Student: Which surface does this antibody Fv cover? Its target is a bacterial XRE family transcriptional regulator.

Target sequence: MPTSKRPASDARKVFGIRLREARWERDLTLEDVAEKADMNWSYIAQVERGERNVSIDNLAALADAVDMALPDLLQPLPAGTDDQKTQAVSKKKKQTNG

Starting design: VH: QVQLQESGPGLVAPSQSLSITCTVSGFSLTSYDVNWVRQPPGKGLEWLGMIEQDGYTSYNSALKSRLSISKDNSKSQVFLKMNSLHTDDTARYYCARGKPGRMDYWGQGTTLTVSS VL: DIVLTQSPASLSASVGETVTITCRASGNVLSLLAWYQQKQGKSPQLLVYSASKLADGVPSRFSGSGSGTQYSLKINSLQPEDFGSYYCQHYFGFVYTFGGGTKLEIK

Predicted structure:
Amino acid sequence: MPTSKRPASDARKVFGIRLREARWERDLTLEDVAEKADMNWSYIAQVERGERNVSIDNLAALADAVDMALPDLLQPLPAGTDDQKTQAVSKKKKQTNG
Amino acid sequence: QVQLQESGPGLVAPSQSLSITCTVSGFSLTSYDVNWVRQPPGKGLEWLGMIEQDGYTSYNSALKSRLSISKDNSKSQVFLKMNSLHTDDTARYYCARGKPGRMDYWGQGTTLTVSS
Amino acid sequence: DIVLTQSPASLSASVGETVTITCRASGNVLSLLAWYQQKQGKSPQLLVYSASKLADGVPSRFSGSGSGTQYSLKINSLQPEDFGSYYCQHYFGFVYTFGGGTKLEIK
Repeated sequence: MPTSKRPASDARKVFGIRLREARWERDLTLEDVAEKADMNWSYIAQVERGERNVSIDNLAALADAVDMALPDLLQPLPAGTDDQKTQAVSKKKKQTNG
Repeated sequence: QVQLQESGPGLVAPSQSLSITCTVSGFSLTSYDVNWVRQPPGKGLEWLGMIEQDGYTSYNSALKSRLSISKDNSKSQVFLKMNSLHTDDTARYYCARGKPGRMDYWGQGTTLTVSS
Repeated sequence: DIVLTQSPASLSASVGETVTITCRASGNVLSLLAWYQQKQGKSPQLLVYSASKLADGVPSRFSGSGSGTQYSLKINSLQPEDFGSYYCQHYFGFVYTFGGGTKLEIK
């Protein structure tokens, strides 16, 4: 597997935020998604916070559980004007360890 | 129905610690987040922090060093602790039930006055 | 941390008028933005979430709009019960913030 030279991506945060929004839009609990995706609800909470390196099969299962296409949950953040610089700095400081 | 009720000491001296309890009913703390928000007299709302279903906590960055949020799921209680109180901490303190991001049910709030 | 700047800080309007309150975010919040109404002496009440979705029971004269860093709350045909304070709040990421508030007073 690739080693640590690759910079951390925003994909965990984007997926987590979009999953959380999709879940609440459909009035689903973490437990509802856990049942549909055959996962632990605490794991899903961590995924929503961007704290997990999630396999593509698990991303697909989560997308299915909230009735979304996986690419829609991975749509990048819209380009902001001055805000991308602030987010990049916050990303370095907001990296979590669980 | 969903209800949240804050209970606190009312009056506390500077440099002391605050403890406020939020007692909830009509929902489980393992199914919803709870947020803490304060409002100084005549001022706006300030988010203090939250505790998620699984016990994960996050805090207002400016206050993080003085705040601690915990809960007891079996007692349906959420606790806010704030250390090293200043007179600027005088405010009404609310707890509110969270759906991701939004606070759909609020307690009535409890007033804290920090004064000698 | 993302700062929300509301404007105006206060405004006066008459019953029947239409008003717009704005909320500018210092970073993109992906439309993860809510609006609350607070009447004097009461707890806040949710009006709008996800930038544009009305909370249950909220009259259709309220509408939210915006994306990215720019958001608005519009109140059409003001009623006597609409006077009070309004707050925007974002919920992007793990640390949330409120705007400074807008006090809407009867003219």

Tutor: It covers a largely helical surface and nearby loops. Numbering runs sequentially along each chain, and I mark binder residues VH or VL, leaving the target's unmarked. VH CDR-H2 faces W41, R20 and R49, while CDR-H3 meets W24. VL touches I17, E25, R49 and P78. All structures and effects on binding here are computed predictions, not measurements.

Student: The first step is VH P100→F in CDR-H3, where proline rests against W24. What happens?

Tutor: The swap is expected to help, and it enters the working design. The pose shifts, and phenylalanine keeps W24 while also reaching D27, L28 and T29. The larger ring probably covers surface that proline cannot reach.

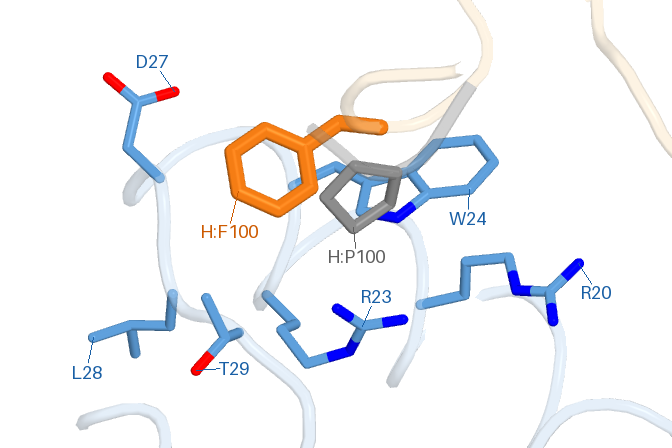
VH P100→F near W24, D27, L28 and T29, with the old side chain gray, the new one orange and target residues blue. Throughout, dashed lines are the polar contacts of just the one model drawn; the text counts only contacts that most of the models share.

Student: Next is VH Y59→M in CDR-H2. The tyrosine only grazes Q95.

Tutor: Little change is expected, so tyrosine stays. The binder repositions, and methionine finds no lasting contact. There was probably little to lose.

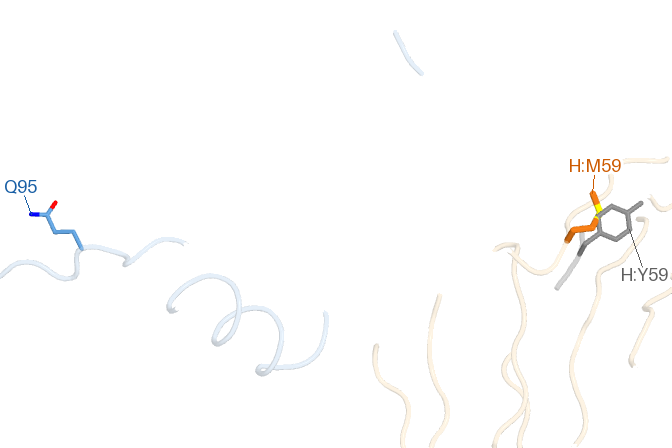
VH Y59→M with the target's Q95.

Student: What about VL N28→S in CDR-L1, where asparagine lies against P78 and T81?

Tutor: That is expected to make no real difference, and we keep asparagine. The shorter serine holds P78 but lets go of T81, suggesting that this side-chain contact contributes little.

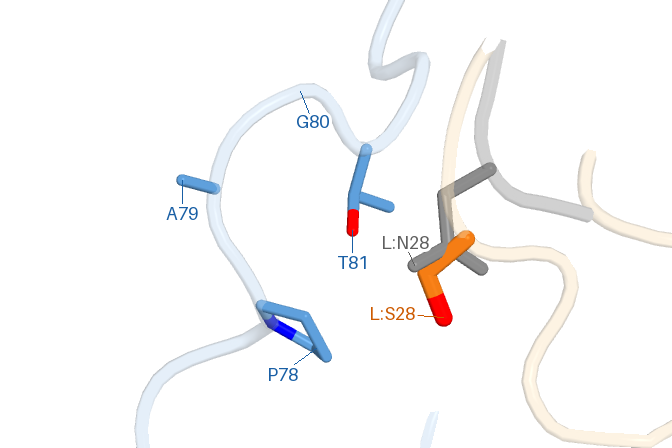
VL N28→S beside target residues P78 through T81.

Student: VH E52→D shortens a CDR-H2 glutamate that forms salt bridges with R20 and R49. How does it fare?

Tutor: Expect it to hurt badly, so glutamate remains. Aspartate pairs only with R49, and the pose moves. New hydrogen bonds from VH D54 to S42 and from the VL G93 backbone to R20 do not compensate. The charge is the same, but one less methylene probably leaves it unable to span both arginines.

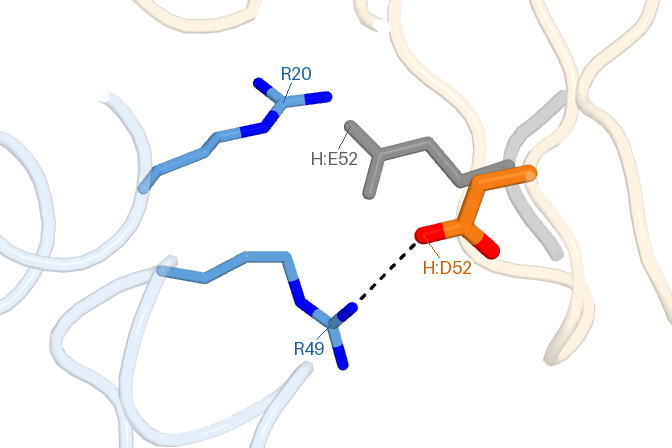
VH E52→D with the target's R20 and R49.

Student: Next door is VH Q53→M. Glutamine leans on W41 and hydrogen-bonds to E31.

Tutor: This is expected to hurt and is dropped. In a shifted pose, methionine touches W41 and the target's L30 but has no donor for E31. The extra hydrophobic contact apparently cannot replace that hydrogen bond.

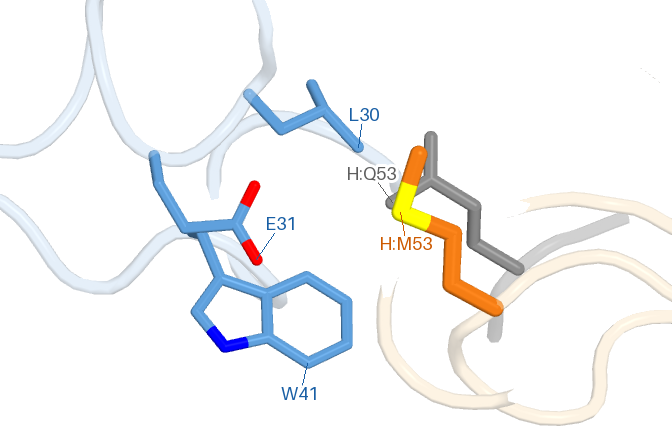
VH Q53→M with target residues L30, E31 and W41.

Student: Then comes VL F94→Y in CDR-L3, whose ring sits against R49.

Tutor: Adding the hydroxyl is expected to help, and tyrosine joins the working design. It lies against both R49 and R20 and hydrogen-bonds to R20. As the pose adjusts, the VL G93 backbone also bonds to R20, while VH E52 loses its salt bridge there. A side chain offering both packing and a polar tip seems to suit this spot, and CDR-L3 may be taking over the job of holding R20.

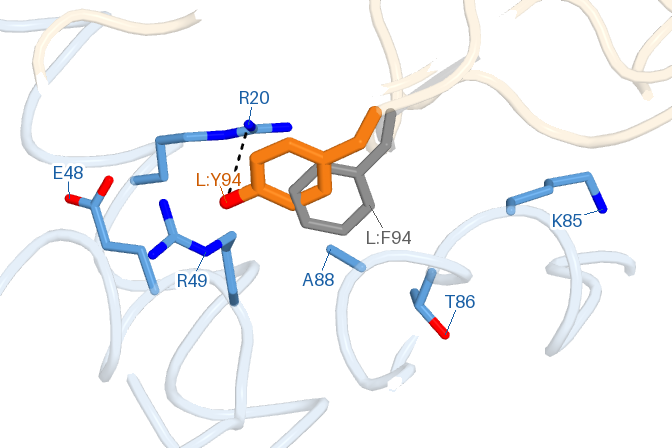
VL F94→Y with target residues including R20, E48 and R49.

Student: In the same loop, VL Y91→L replaces a tyrosine that contacts W24. What follows?

Tutor: Leucine is expected to help as well, and we carry it forward. The W24 contact goes, but the VL L91 backbone now hydrogen-bonds to R20. VL K53 gains a bond to the E25 backbone, while VL Y94 loses its bond to R20. Perhaps the smaller side chain lets the loop's backbone settle around the arginine.

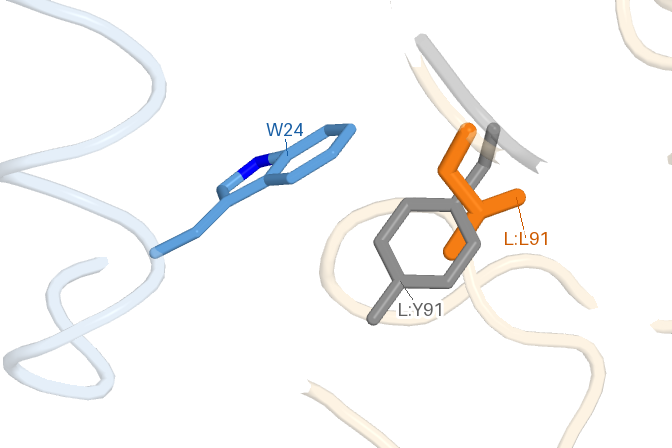
VL Y91→L with the target's W24.

Student: And VH G98→L? This CDR-H3 glycine has no consistent target contact.

Tutor: The expected effect is neutral, so glycine stays. Leucine reaches W24, but the binder moves and loses two hydrogen bonds, from VL K53 to the E25 backbone and from the VL V95 backbone to Q84. Gain and losses may cancel.

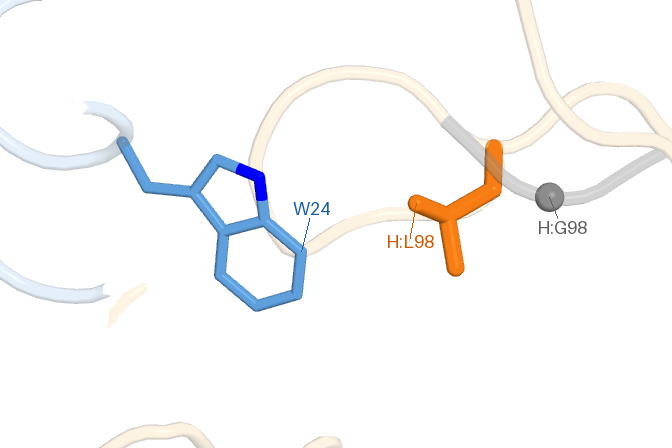
VH G98→L with the target's W24.

Student: Now VL Y94→N. In the working design, tyrosine rests on R20 and R49 and hydrogen-bonds to the E48 backbone.

Tutor: Asparagine is expected to hurt, and tyrosine is retained. The new residue makes no stable contact, and the pose changes. The VL L91 and VL G93 backbones release R20, and the backbone bond between VL N28 and G80 disappears, though VH E52 regains R20. Asparagine is polar but probably too short for this site.

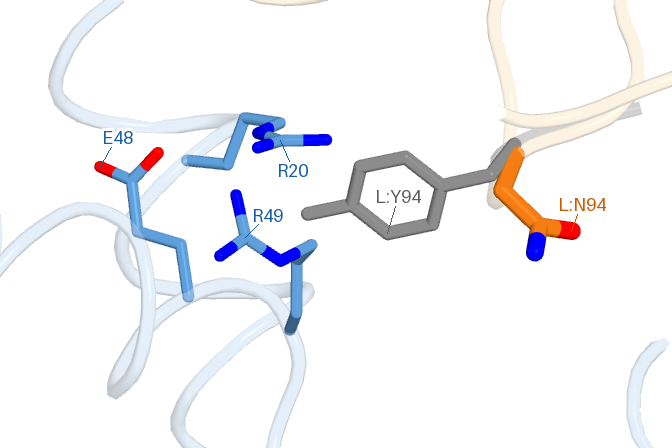
VL Y94→N with the target's R20, E48 and R49.

Student: What of its neighbor, VL G93→I? The glycine bonds to R20 through its backbone.

Tutor: It is expected to hurt a great deal, so we leave it out. Isoleucine merely brushes T81 and Q84. The binder shifts, losing that R20 bond and the backbone bonds from VL L91 to R20, VL N28 to G80 and VL V95 to Q84. VH E52 recovers R20 and VL L30 meets E21, without making up the difference. A branched side chain may prevent a loop shape that glycine allows.

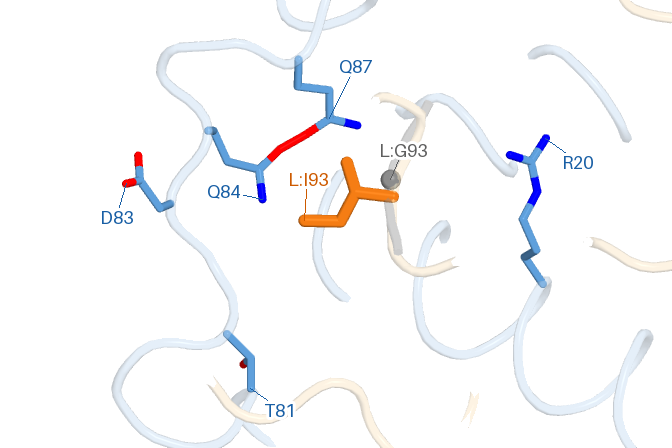
VL G93→I with target residues including R20, T81 and Q84.

Student: Back in CDR-L1, VL L30→Y changes a leucine that sits on P78.

Tutor: This too is expected to hurt severely, and leucine stays. Tyrosine still touches P78, but the pose moves. The VL K53 salt bridge with E25 breaks, as do the backbone bonds from VL N28 to G80 and VL V95 to Q84. The ring may be too bulky to fit without displacing the binder.

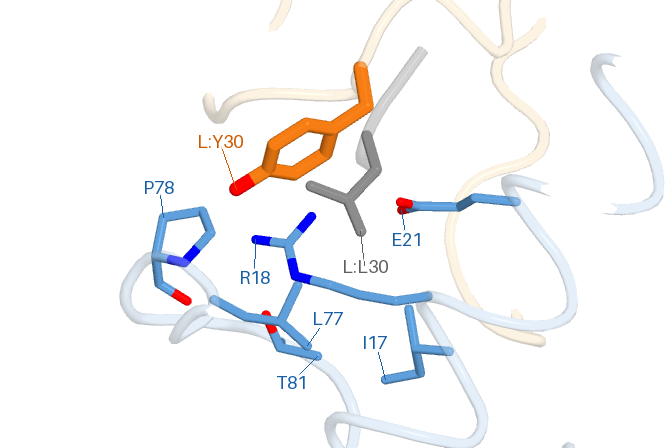
VL L30→Y with target residues including E21, P78 and T81.

Student: How about VH I51→V, at a CDR-H2 position without a regular target contact?

Tutor: No appreciable change is expected, and isoleucine remains. Valine makes no steady contact either, so trimming one carbon probably goes unnoticed at the interface.

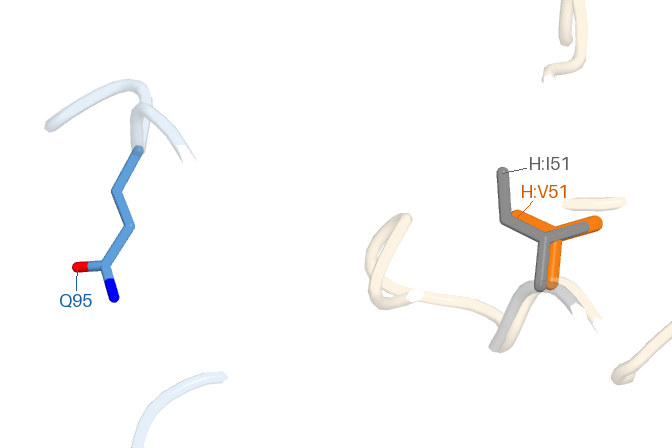
VH I51→V with the target's Q95.

Student: VL Y94→P returns to the tyrosine that meets R20, R49 and the E48 backbone. What is predicted?

Tutor: Proline is expected to hurt greatly and is discarded. It has no lasting contact, the binder shifts, and the backbone bonds from VL L91 and VL G93 to R20 and from VL N28 to G80 vanish. Besides lacking reach, proline restricts the backbone, which may explain why it fares worse than asparagine.

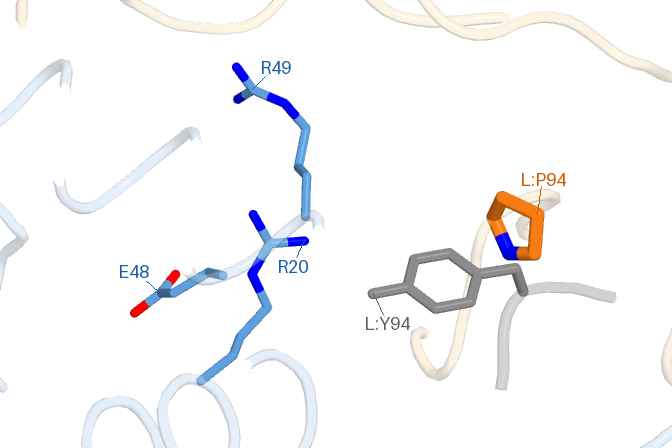
VL Y94→P with the target's R20, E48 and R49.

Student: And VL Y94→F, restoring the original residue in place of that same tyrosine?

Tutor: Going back is expected to hurt, so tyrosine holds its place. Phenylalanine keeps R49 but loses R20 and E48. The same three backbone bonds go, although VH E52 pairs with R20 again. Only the hydroxyl differs, which suggests that its bond to E48 helps position the loop.

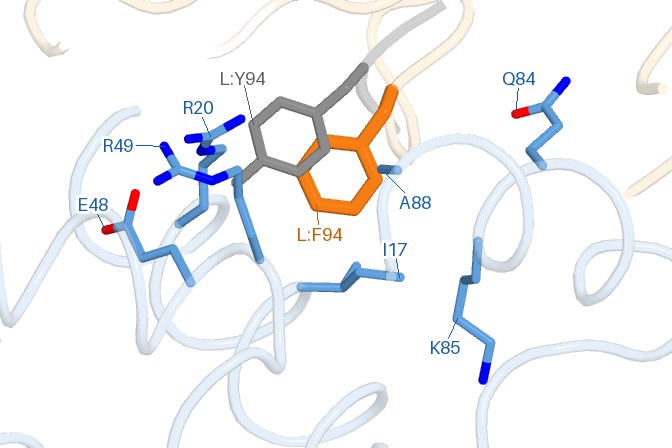
VL Y94→F with target residues including R20, E48 and R49.

Student: Next is VH Q53→E. Glutamine currently contacts the target's L30 and W41 and hydrogen-bonds to E31.

Tutor: We should expect that to hurt substantially, and glutamine stays. Glutamate preserves the packing but not the E31 bond. VH T30 gains contact with W41, while VL K53 loses the E25 backbone and VL V95 loses Q84. Like methionine, glutamate lacks a donor, and it also puts negative charge near E31, plausibly explaining the larger penalty.

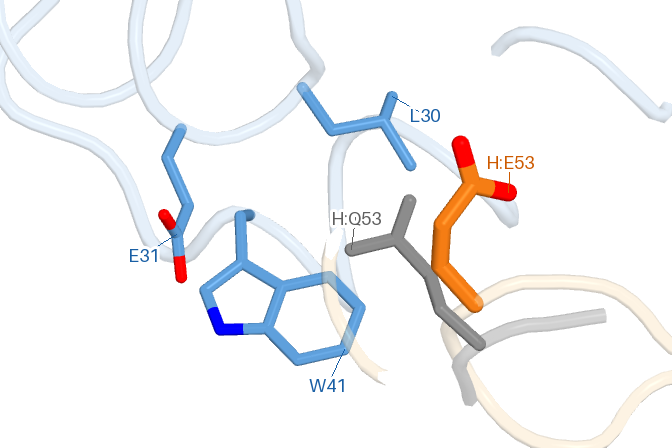
VH Q53→E with target residues L30, E31 and W41.

Student: What does VL L30→F do in place of the leucine on P78?

Tutor: It is expected to hurt heavily and is not kept. Phenylalanine touches E21 as well as P78, but the pose shifts. VL K53 loses its E25 salt bridge, and the backbone bonds from VL N28 to G80 and VL L91 to R20 break. Since tyrosine behaves similarly, ring bulk is the likely problem.

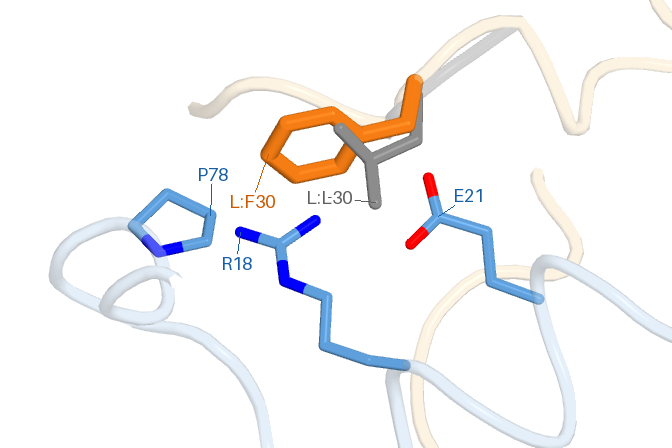
VL L30→F with the target's R18, E21 and P78, the old binder overlaid on the new pose.

Student: Then there is VL Y94→R, again replacing the tyrosine against R20, R49 and the E48 backbone.

Tutor: It is expected neither to help nor to hurt much, so we stay with tyrosine. Arginine sits close to the like charges of R20 and R49, and VL V95 loses its bond to Q84. Yet arginine still lies against R49 and bonds to the E48 backbone. Among the residues tried here, only tyrosine and arginine do both, so that combination seems to matter more than an aromatic ring.

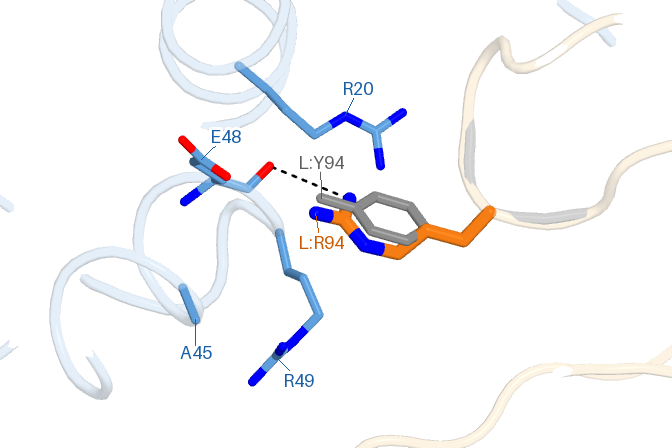
VL Y94→R with the target's R20, A45, E48 and R49, the old binder overlaid on the new pose.

Student: Which design is best overall?

Tutor: The one carrying VH P100→F, VL F94→Y and VL Y91→L. It is predicted to bind far better than the start, with a confidently modelled interface.

Final design: VH: QVQLQESGPGLVAPSQSLSITCTVSGFSLTSYDVNWVRQPPGKGLEWLGMIEQDGYTSYNSALKSRLSISKDNSKSQVFLKMNSLHTDDTARYYCARGKFGRMDYWGQGTTLTVSS VL: DIVLTQSPASLSASVGETVTITCRASGNVLSLLAWYQQKQGKSPQLLVYSASKLADGVPSRFSGSGSGTQYSLKINSLQPEDFGSYYCQHLFGYVYTFGGGTKLEIK

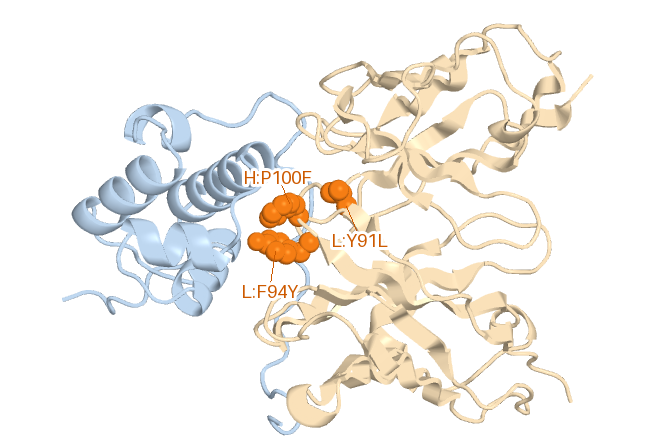
The whole final complex, with the target pale blue, the binder pale orange and side chains that differ from the start as orange spheres.

Student: So what does this target want from a binder?

Tutor: The predictions favor a CDR-L3 that holds R20 through its backbone, with leucine at VL 91 and glycine at VL 93. VL 94 needs a long side chain that can lie against R49 and donate a hydrogen bond to the E48 backbone, as tyrosine does. At VH 100, they favor an aromatic ring spanning W24 and D27 through T29. In CDR-H2, they favor glutamate at VH 52 facing R49, and a neutral hydrogen-bond donor at VH 53 for E31. Leucine suits VL 30 against P78, and the VL K53 salt bridge with E25 appears worth preserving.

They disfavor shortening VH E52, putting methionine or especially an acid at VH 53, aromatic rings at VL 30, branched bulk at VL 93, and asparagine, phenylalanine or proline at VL 94. A new contact tends not to pay when it disturbs the light chain's existing hydrogen bonds.